Client: The target is a DUF6879 domain-containing protein from Nocardioides, possibly a single domain of it: MGEETTAAEPTWPEVFHTLTDSWFRLETLQIYNVDSERDKYQEFLRTGQVQSPGSDDWRAVIAGHKAEGRSLRRVHVVEEPLTDYLRFEIAAYVGNHAAGEDILLLPVARGQWPEGLPRGTDFWLFDDGLPSCTAWAMNYDDGGGFHGAELVRDPGTIETYRRWRDTALAAAVPLNDYLRREV

The starting design is a 68-residue minibinder: SPEDEFYYLIEHASEEELEEMLEMFEQYLEESGFYAGPASSSSSSSDDAEVFRLYLILFRHLARRRRR

Backbone model:
């Protein structure tokens, strides 16, 4: 029987709840073809609105972390002019942003991808700078289908993620500033 | 209520059964892309939102039990 003689590695879903300081997500795909979005995206195409956005419980997780003084940041590099899918995503972010997730967009002209940022490589970074730091490589196929998150153990890869995060944050604009441009 | 039924179930299940349930919820959420799409958790279906709610109840229950 496996006794707790060594610390168990966290599961990927677990770290969203056990972080003590921060998360950062980089999003670089222009389409995410995941089952959980499908019905809502189809409704958006029909109505132009994101109705009853998301999970109240997820927003409570966000608000709980924010109340503890934790930094929850996300950058999505978005190509302009926006597709219907990207307009859907931006509309969907509003609720989580209001709950306390610092969502930023990095708008780029098609064909002008930022130097120093990856193409088609997404990751999460939790508790950076602490012993509890974990990094997760997000595996997507060419169509944007998700195939799992993988714990990153290589220090060089983690350092690369830190550089990408810093580059993205330096260039991105807060969601509400972006939305004001589109008024 | 379904939530009351769920609390009853987890109060009477063994820790091994609860761990199996937790793994099933985590697999469901991962396969549905709940955390993976940028809009997933903010735009998820009512079914996925309910699964996430039950998952949180179970996750927190196990965390409390393990601290004892």
């Amino acid at each position: 029987m496996g006794e707790e003689t060594t610390a168990a590695e966290p599961t990927w879903p677990e770290v969203f709840h056990t972080l003590t300081d921060s998360w950062f997500r980089l999003e670089t795909l222009q389409i995410y073809n995941v089952d959980s979005e499908r019905d809502k995206y189809q409704e958006f195409l029909r109505t132009g609105q994101v109705q009853s956005p998301g999970s109240d419980d997820w927003r409570a997780v966000i608000a709980g972390h924010k109340a503890e003084g934790r930094s929850l940041r996300r950058v999505h590099v978005v190509e302009e002019p926006l597709t219907d899918y990207l307009r859907f995503e931006i509309a969907a972010y509003v609720g989580n942003h209001a709950a306390g997730e610092d969502i930023l967009l990095l708008p780029v002209a098609r064909g002008q991808w930022p130097e120093g940022l990856p193409r088609g490589t997404d990751f999460w970074l939790f508790d950076d700078g602490l012993p509890s730091c974990t990094a997760w490589a997000m595996n997507y196929d060419d169509g944007g289908g998700f195939h799992g998150a993988e714990l990153v153990r290589d220090p060089g890869t983690i350092e690369t993620y830190r550089r990408w995060r810093d580059t993205a944050l330096a260039a991105a604009v807060p969601l509400n500033d972006y939305l004001r441009r589109e008024v | 209520s379904p939530e009351d039924e769920f609390y009853y179930l987890i109060e009477h299940a063994s820790e091994e059964e609860l761990e199996e349930m937790l793994e099933m919820f985590e697999q469901y959420l991962e396969e549905s892309g709940f955390y993976a799409g940028p809009a997933s958790s903010s735009s998820s279906s009512s079914d996925d939102a309910e699964v996430f709610r039950l998952y949180l109840i179970l996750f927190r229950h196990l965390a409390r039990r393990r601290r004892r």

Where does it sit?

Consultant: A binder loop lies across the target's W12, Y32, W58, E89, Y93 and F146. The binder's second helix meets target P13 and S36, and its third rests on H17, D57 and V61. Every structure and effect here is a model's prediction, untested by experiment.

Client: What happens with A36F and F59I together?

Consultant: The design is predicted to bind far worse, with no reliable pose. Originally, the binder's A36 sits against target F146, its backbone hydrogen-bonding to R25 and Y140, while binder F59 rests on E14 and H17. A ring at 36 may crowd the loop, but either change could be responsible.

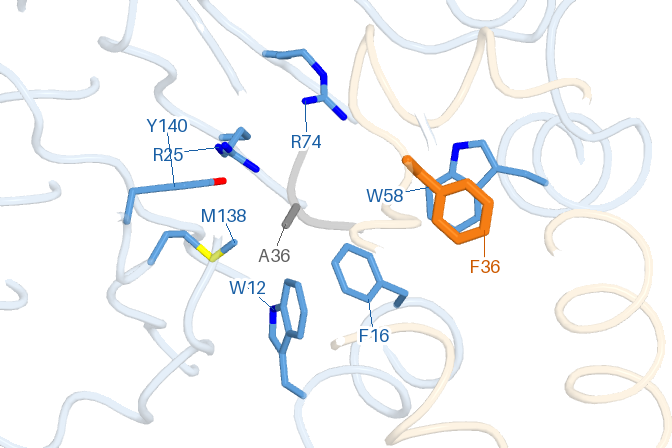
A36F laid onto the earlier pose, with the old side chain gray, the new one orange and target residues, including R25 and Y140, blue. Throughout, dashed lines are the polar contacts of just the one model drawn; the text follows the consensus of the predictions, so the two can differ.

Client: And Y55F?

Consultant: Predicted affinity is about the same. Without its hydroxyl, this third-helix ring still lies on target H17 and also reaches P13, so the hydroxyl seems dispensable here. We keep the starting design.

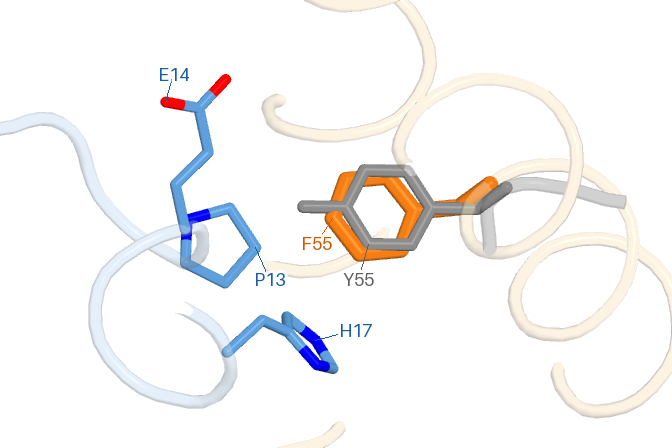
Y55F with target P13, E14 and H17.

Client: What about L56V, next door?

Consultant: It comes out roughly level in the prediction and is not kept. The leucine lies against target D57 and V61, whereas the shorter valine only grazes H17. That packing apparently contributes little.

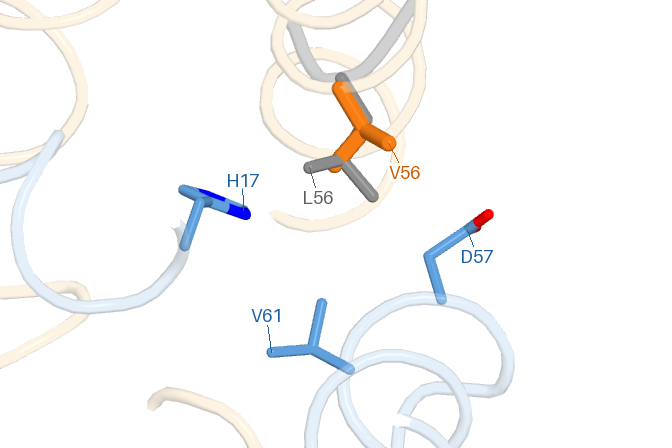
L56V with target H17, D57 and V61.

Client: How does E31K with L56F fare?

Consultant: It comes out far behind in the prediction. In the second helix, the binder's E31 only brushes target D35, and lysine finds no lasting partner. Phenylalanine at 56 keeps V61 but trades D57 for H17, and binder S42 loses its hydrogen bond to A92. These shifts don't clearly explain so large a drop.

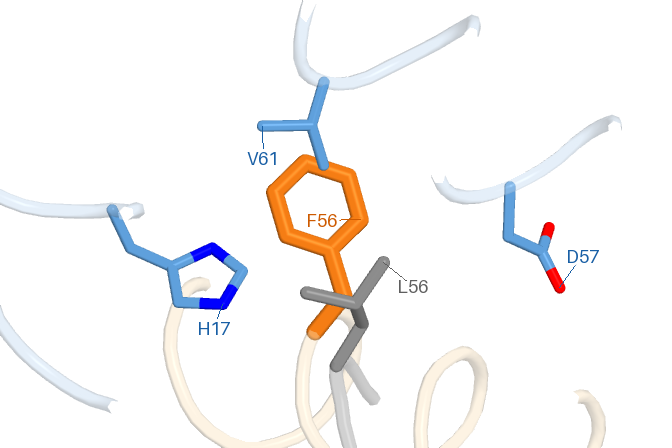
L56F with target H17, D57 and V61.

Client: What do P38S and A39G do in the loop?

Consultant: The predicted effect is strongly negative, and the binder's placement becomes uncertain. Its P38 normally nestles among target E27, Y32, E89 and Y93, with A39 against E37 and F88. Both changes remove nonpolar surface and loosen the backbone, which may cost the loop its fit.

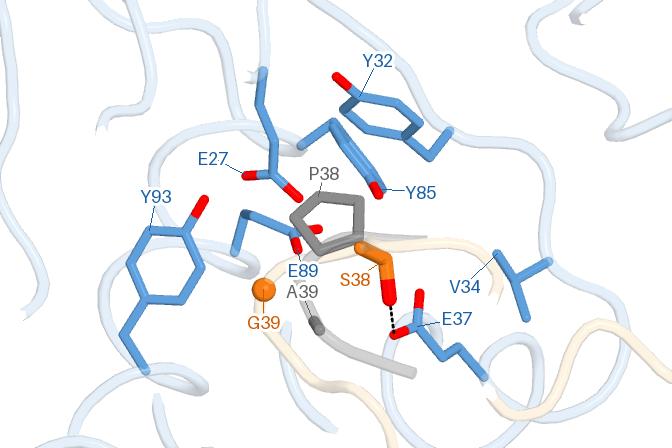
P38S and A39G with target Y32, E37, E89 and Y93.

Client: And E30R with F34L?

Consultant: This design is far inferior by the score, with no dependable pose. Beforehand, the binder's helical E30 lies on target W12, and its loop residue F34 on W58. Either the charge reversal or the lost ring could disturb packing on these tryptophans.

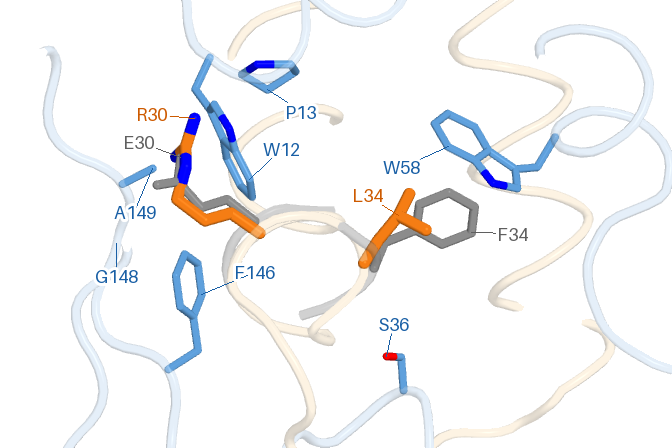
E30R and F34L laid onto the earlier pose, with target W12 and W58.

Client: What about A36L with A49R?

Consultant: Predicted affinity is lower. Leucine at 36 keeps target R25 and F146 and reaches V34, but the backbone bond to Y140 disappears, and binder P38 leaves E27. In the third helix, A49 touches target S55, while arginine has no stable contact. Both spots may suit small residues, though the pair can't show which matters.

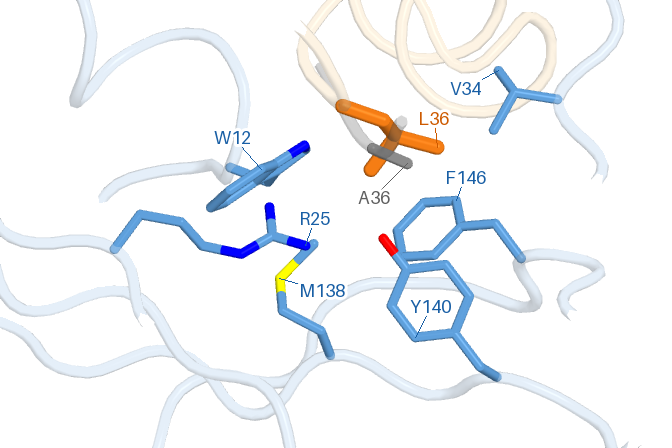
A36L with target R25, V34, Y140 and F146.

Client: How about S41G?

Consultant: It is predicted to bind far better and becomes the best design so far. This loop serine hydrogen-bonds to and leans on target W58; glycine gives that up but keeps the backbone bond to S55. Binder P38 gains H76 and a backbone bond to R74, and F34 reaches S55, though some backbone bonds to S36 and E37 go. Glycine allows backbone angles that serine disfavors, so the loop probably settles more comfortably.

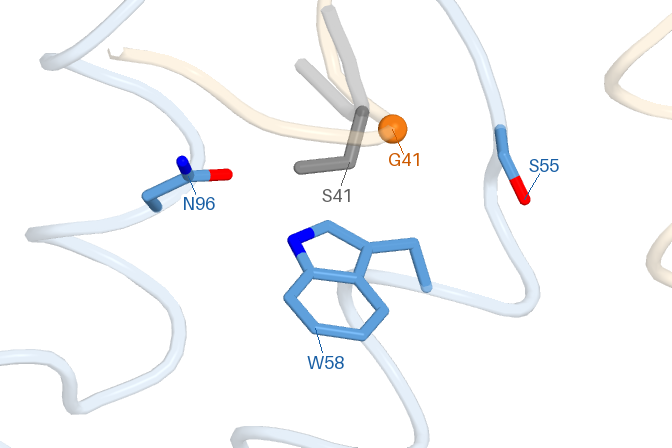
S41G with target S55, W58 and N96.

Client: With G41 in place, what does A39F do?

Consultant: The design falls far behind in the prediction. The binder's A39 now sits against target A92, its backbone bonded to E89 and N96. Phenylalanine adds packing on E37, K40 and F88 but loses those bonds, and binder F34 leaves S55 and W58. The bulk seems to displace the loop.

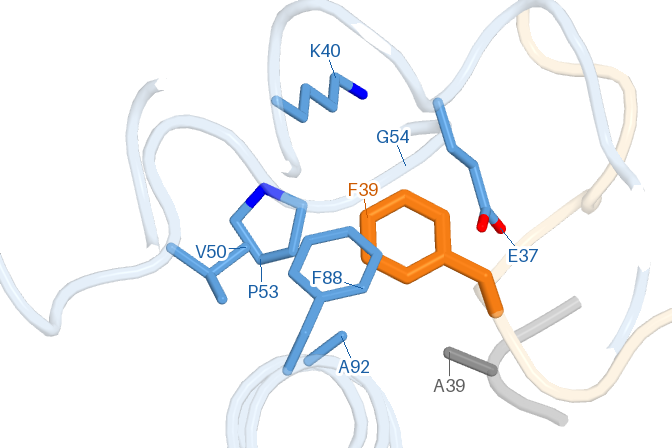
A39F with target E37, K40, F88 and A92.

Client: And S32R with Y55F?

Consultant: The pair is predicted to bind worse than S41G alone. At 32, in the second helix, serine makes only a backbone bond to target S36; arginine adds packing and a salt bridge with D35. F55 stays on H17. However, binder F34 loses S55 and W58, and G41 loses S55, which may outweigh the gains.

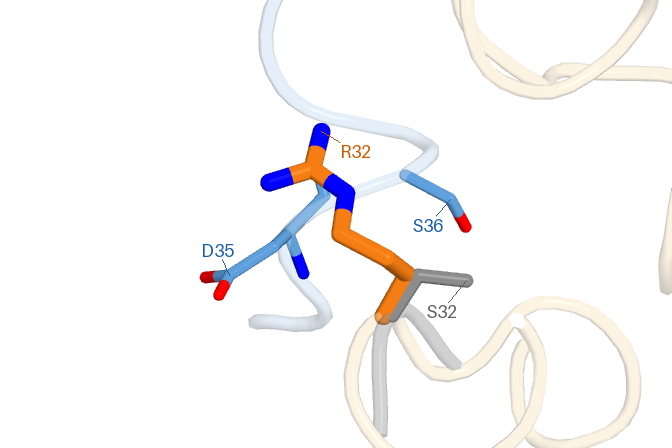
S32R with target D35 and S36.

Client: What about S44D?

Consultant: Its predicted effect is negative. This loop serine only skims target S36, K40, G54 and S55. Aspartate hydrogen-bonds to S52 and touches G54, but binder S42 loses its bonds to G54 and N96. The new bond seems to come at the expense of the neighboring loop's fit.

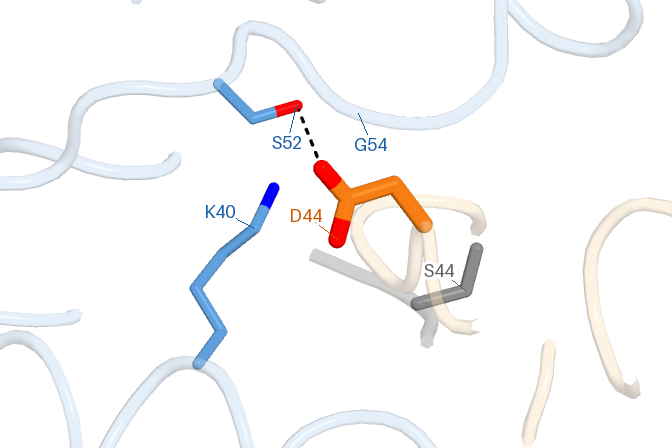
S44D with target K40, S52 and G54, the old binder laid onto the new pose.

Client: And F34K?

Consultant: Predicted affinity is far lower, and no trustworthy pose emerges. The binder's F34 lies against target S55 and W58, and a flexible, charged lysine is presumably a poor substitute for that flat, nonpolar ring.

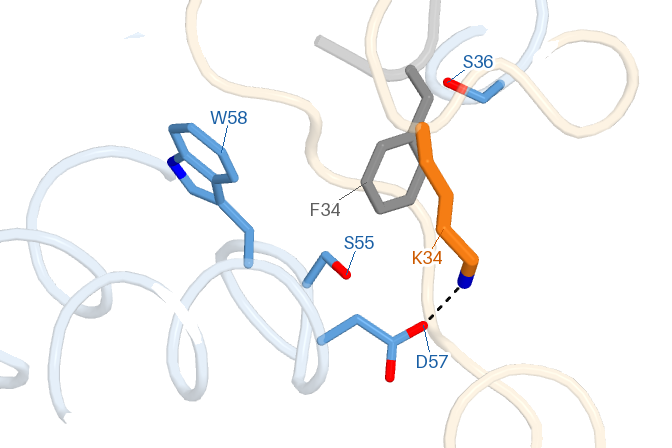
F34K with target S55 and W58.

Client: How does S32R fare with S40G?

Consultant: This design is superior by the score, so both changes join G41 in the best design so far. Arginine keeps the backbone bond to target S36, packs against D35 and S36, and hydrogen-bonds to the D35 backbone. Glycine at 40 gives up serine's bond to R74 and most of its contact with W58. Binder Y35 gains a bond to H17, while F34 leaves W58. Extra loop freedom may help, but neither change is tested alone.

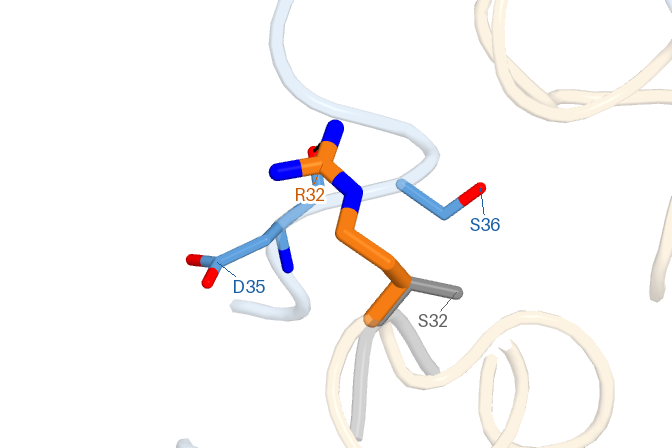
S32R with target D35 and S36.

Client: What does S44D do on this background?

Consultant: It is predicted to bind far worse. Aspartate replaces serine's glancing contacts with packing on target K40, but binder F34 leaves S55, P38 leaves E27, and S42 again loses its backbone bond to G54. On both backgrounds, aspartate appears to pull the loop out of position.

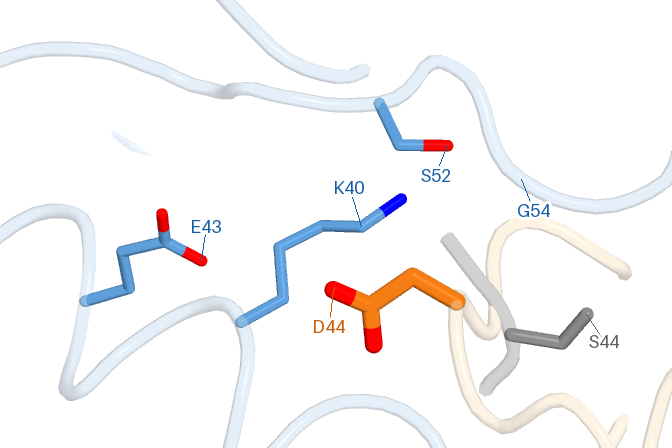
S44D with target K40, E43 and G54, the old binder laid onto the new pose.

Client: And F52L?

Consultant: It comes out behind in the prediction. From the third helix, the binder's F52 spans target H17, D57, W58 and V61; leucine reaches only D57 and W58. Binder G41 and S42 also lose their backbone bonds to S55 and G54, suggesting that the ring both fills this patch and steadies the loop.

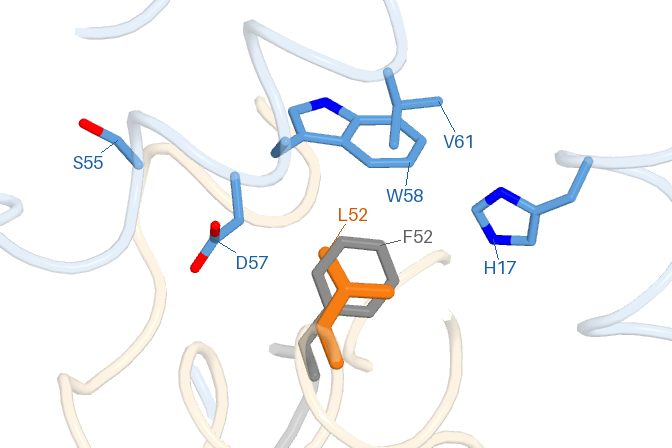
F52L with target H17, D57, W58 and V61.

Client: Which design is best overall?

Consultant: The one carrying S32R, S40G and S41G, with a confidently modelled interface and far higher predicted affinity than the start: SPEDEFYYLIEHASEEELEEMLEMFEQYLEERGFYAGPAGGSSSSSDDAEVFRLYLILFRHLARRRRR

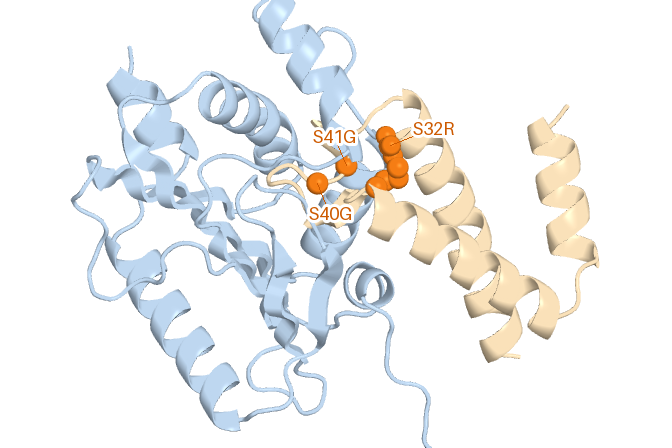
The final complex, target pale blue and binder pale orange, with side chains that differ from the start as orange spheres.

Client: So what does this target want from a binder?

Consultant: The predictions favor a close-fitting loop that hydrogen-bonds through its backbone. Glycine at binder position 41 is the clearest gain, and G40 with R32 helps as a pair. Aromatic rings suit 34, by target S55, and 52, over H17, W58 and V61. Binder Y35 covers target W12, P13, F16 and W58, though it is never varied.

They also favor keeping the binder's A39 small and, on evidence from paired changes only, retaining A36 by target Y140 and P38 between Y32 and Y93. Binder position 55 tolerates phenylalanine, and 56 valine, at least in the starting design. The changes to avoid are lysine at 34, a ring at 39, aspartate at 44 and leucine at 52. An added contact tends not to pay in these models when the loop loses its backbone bonds to the target.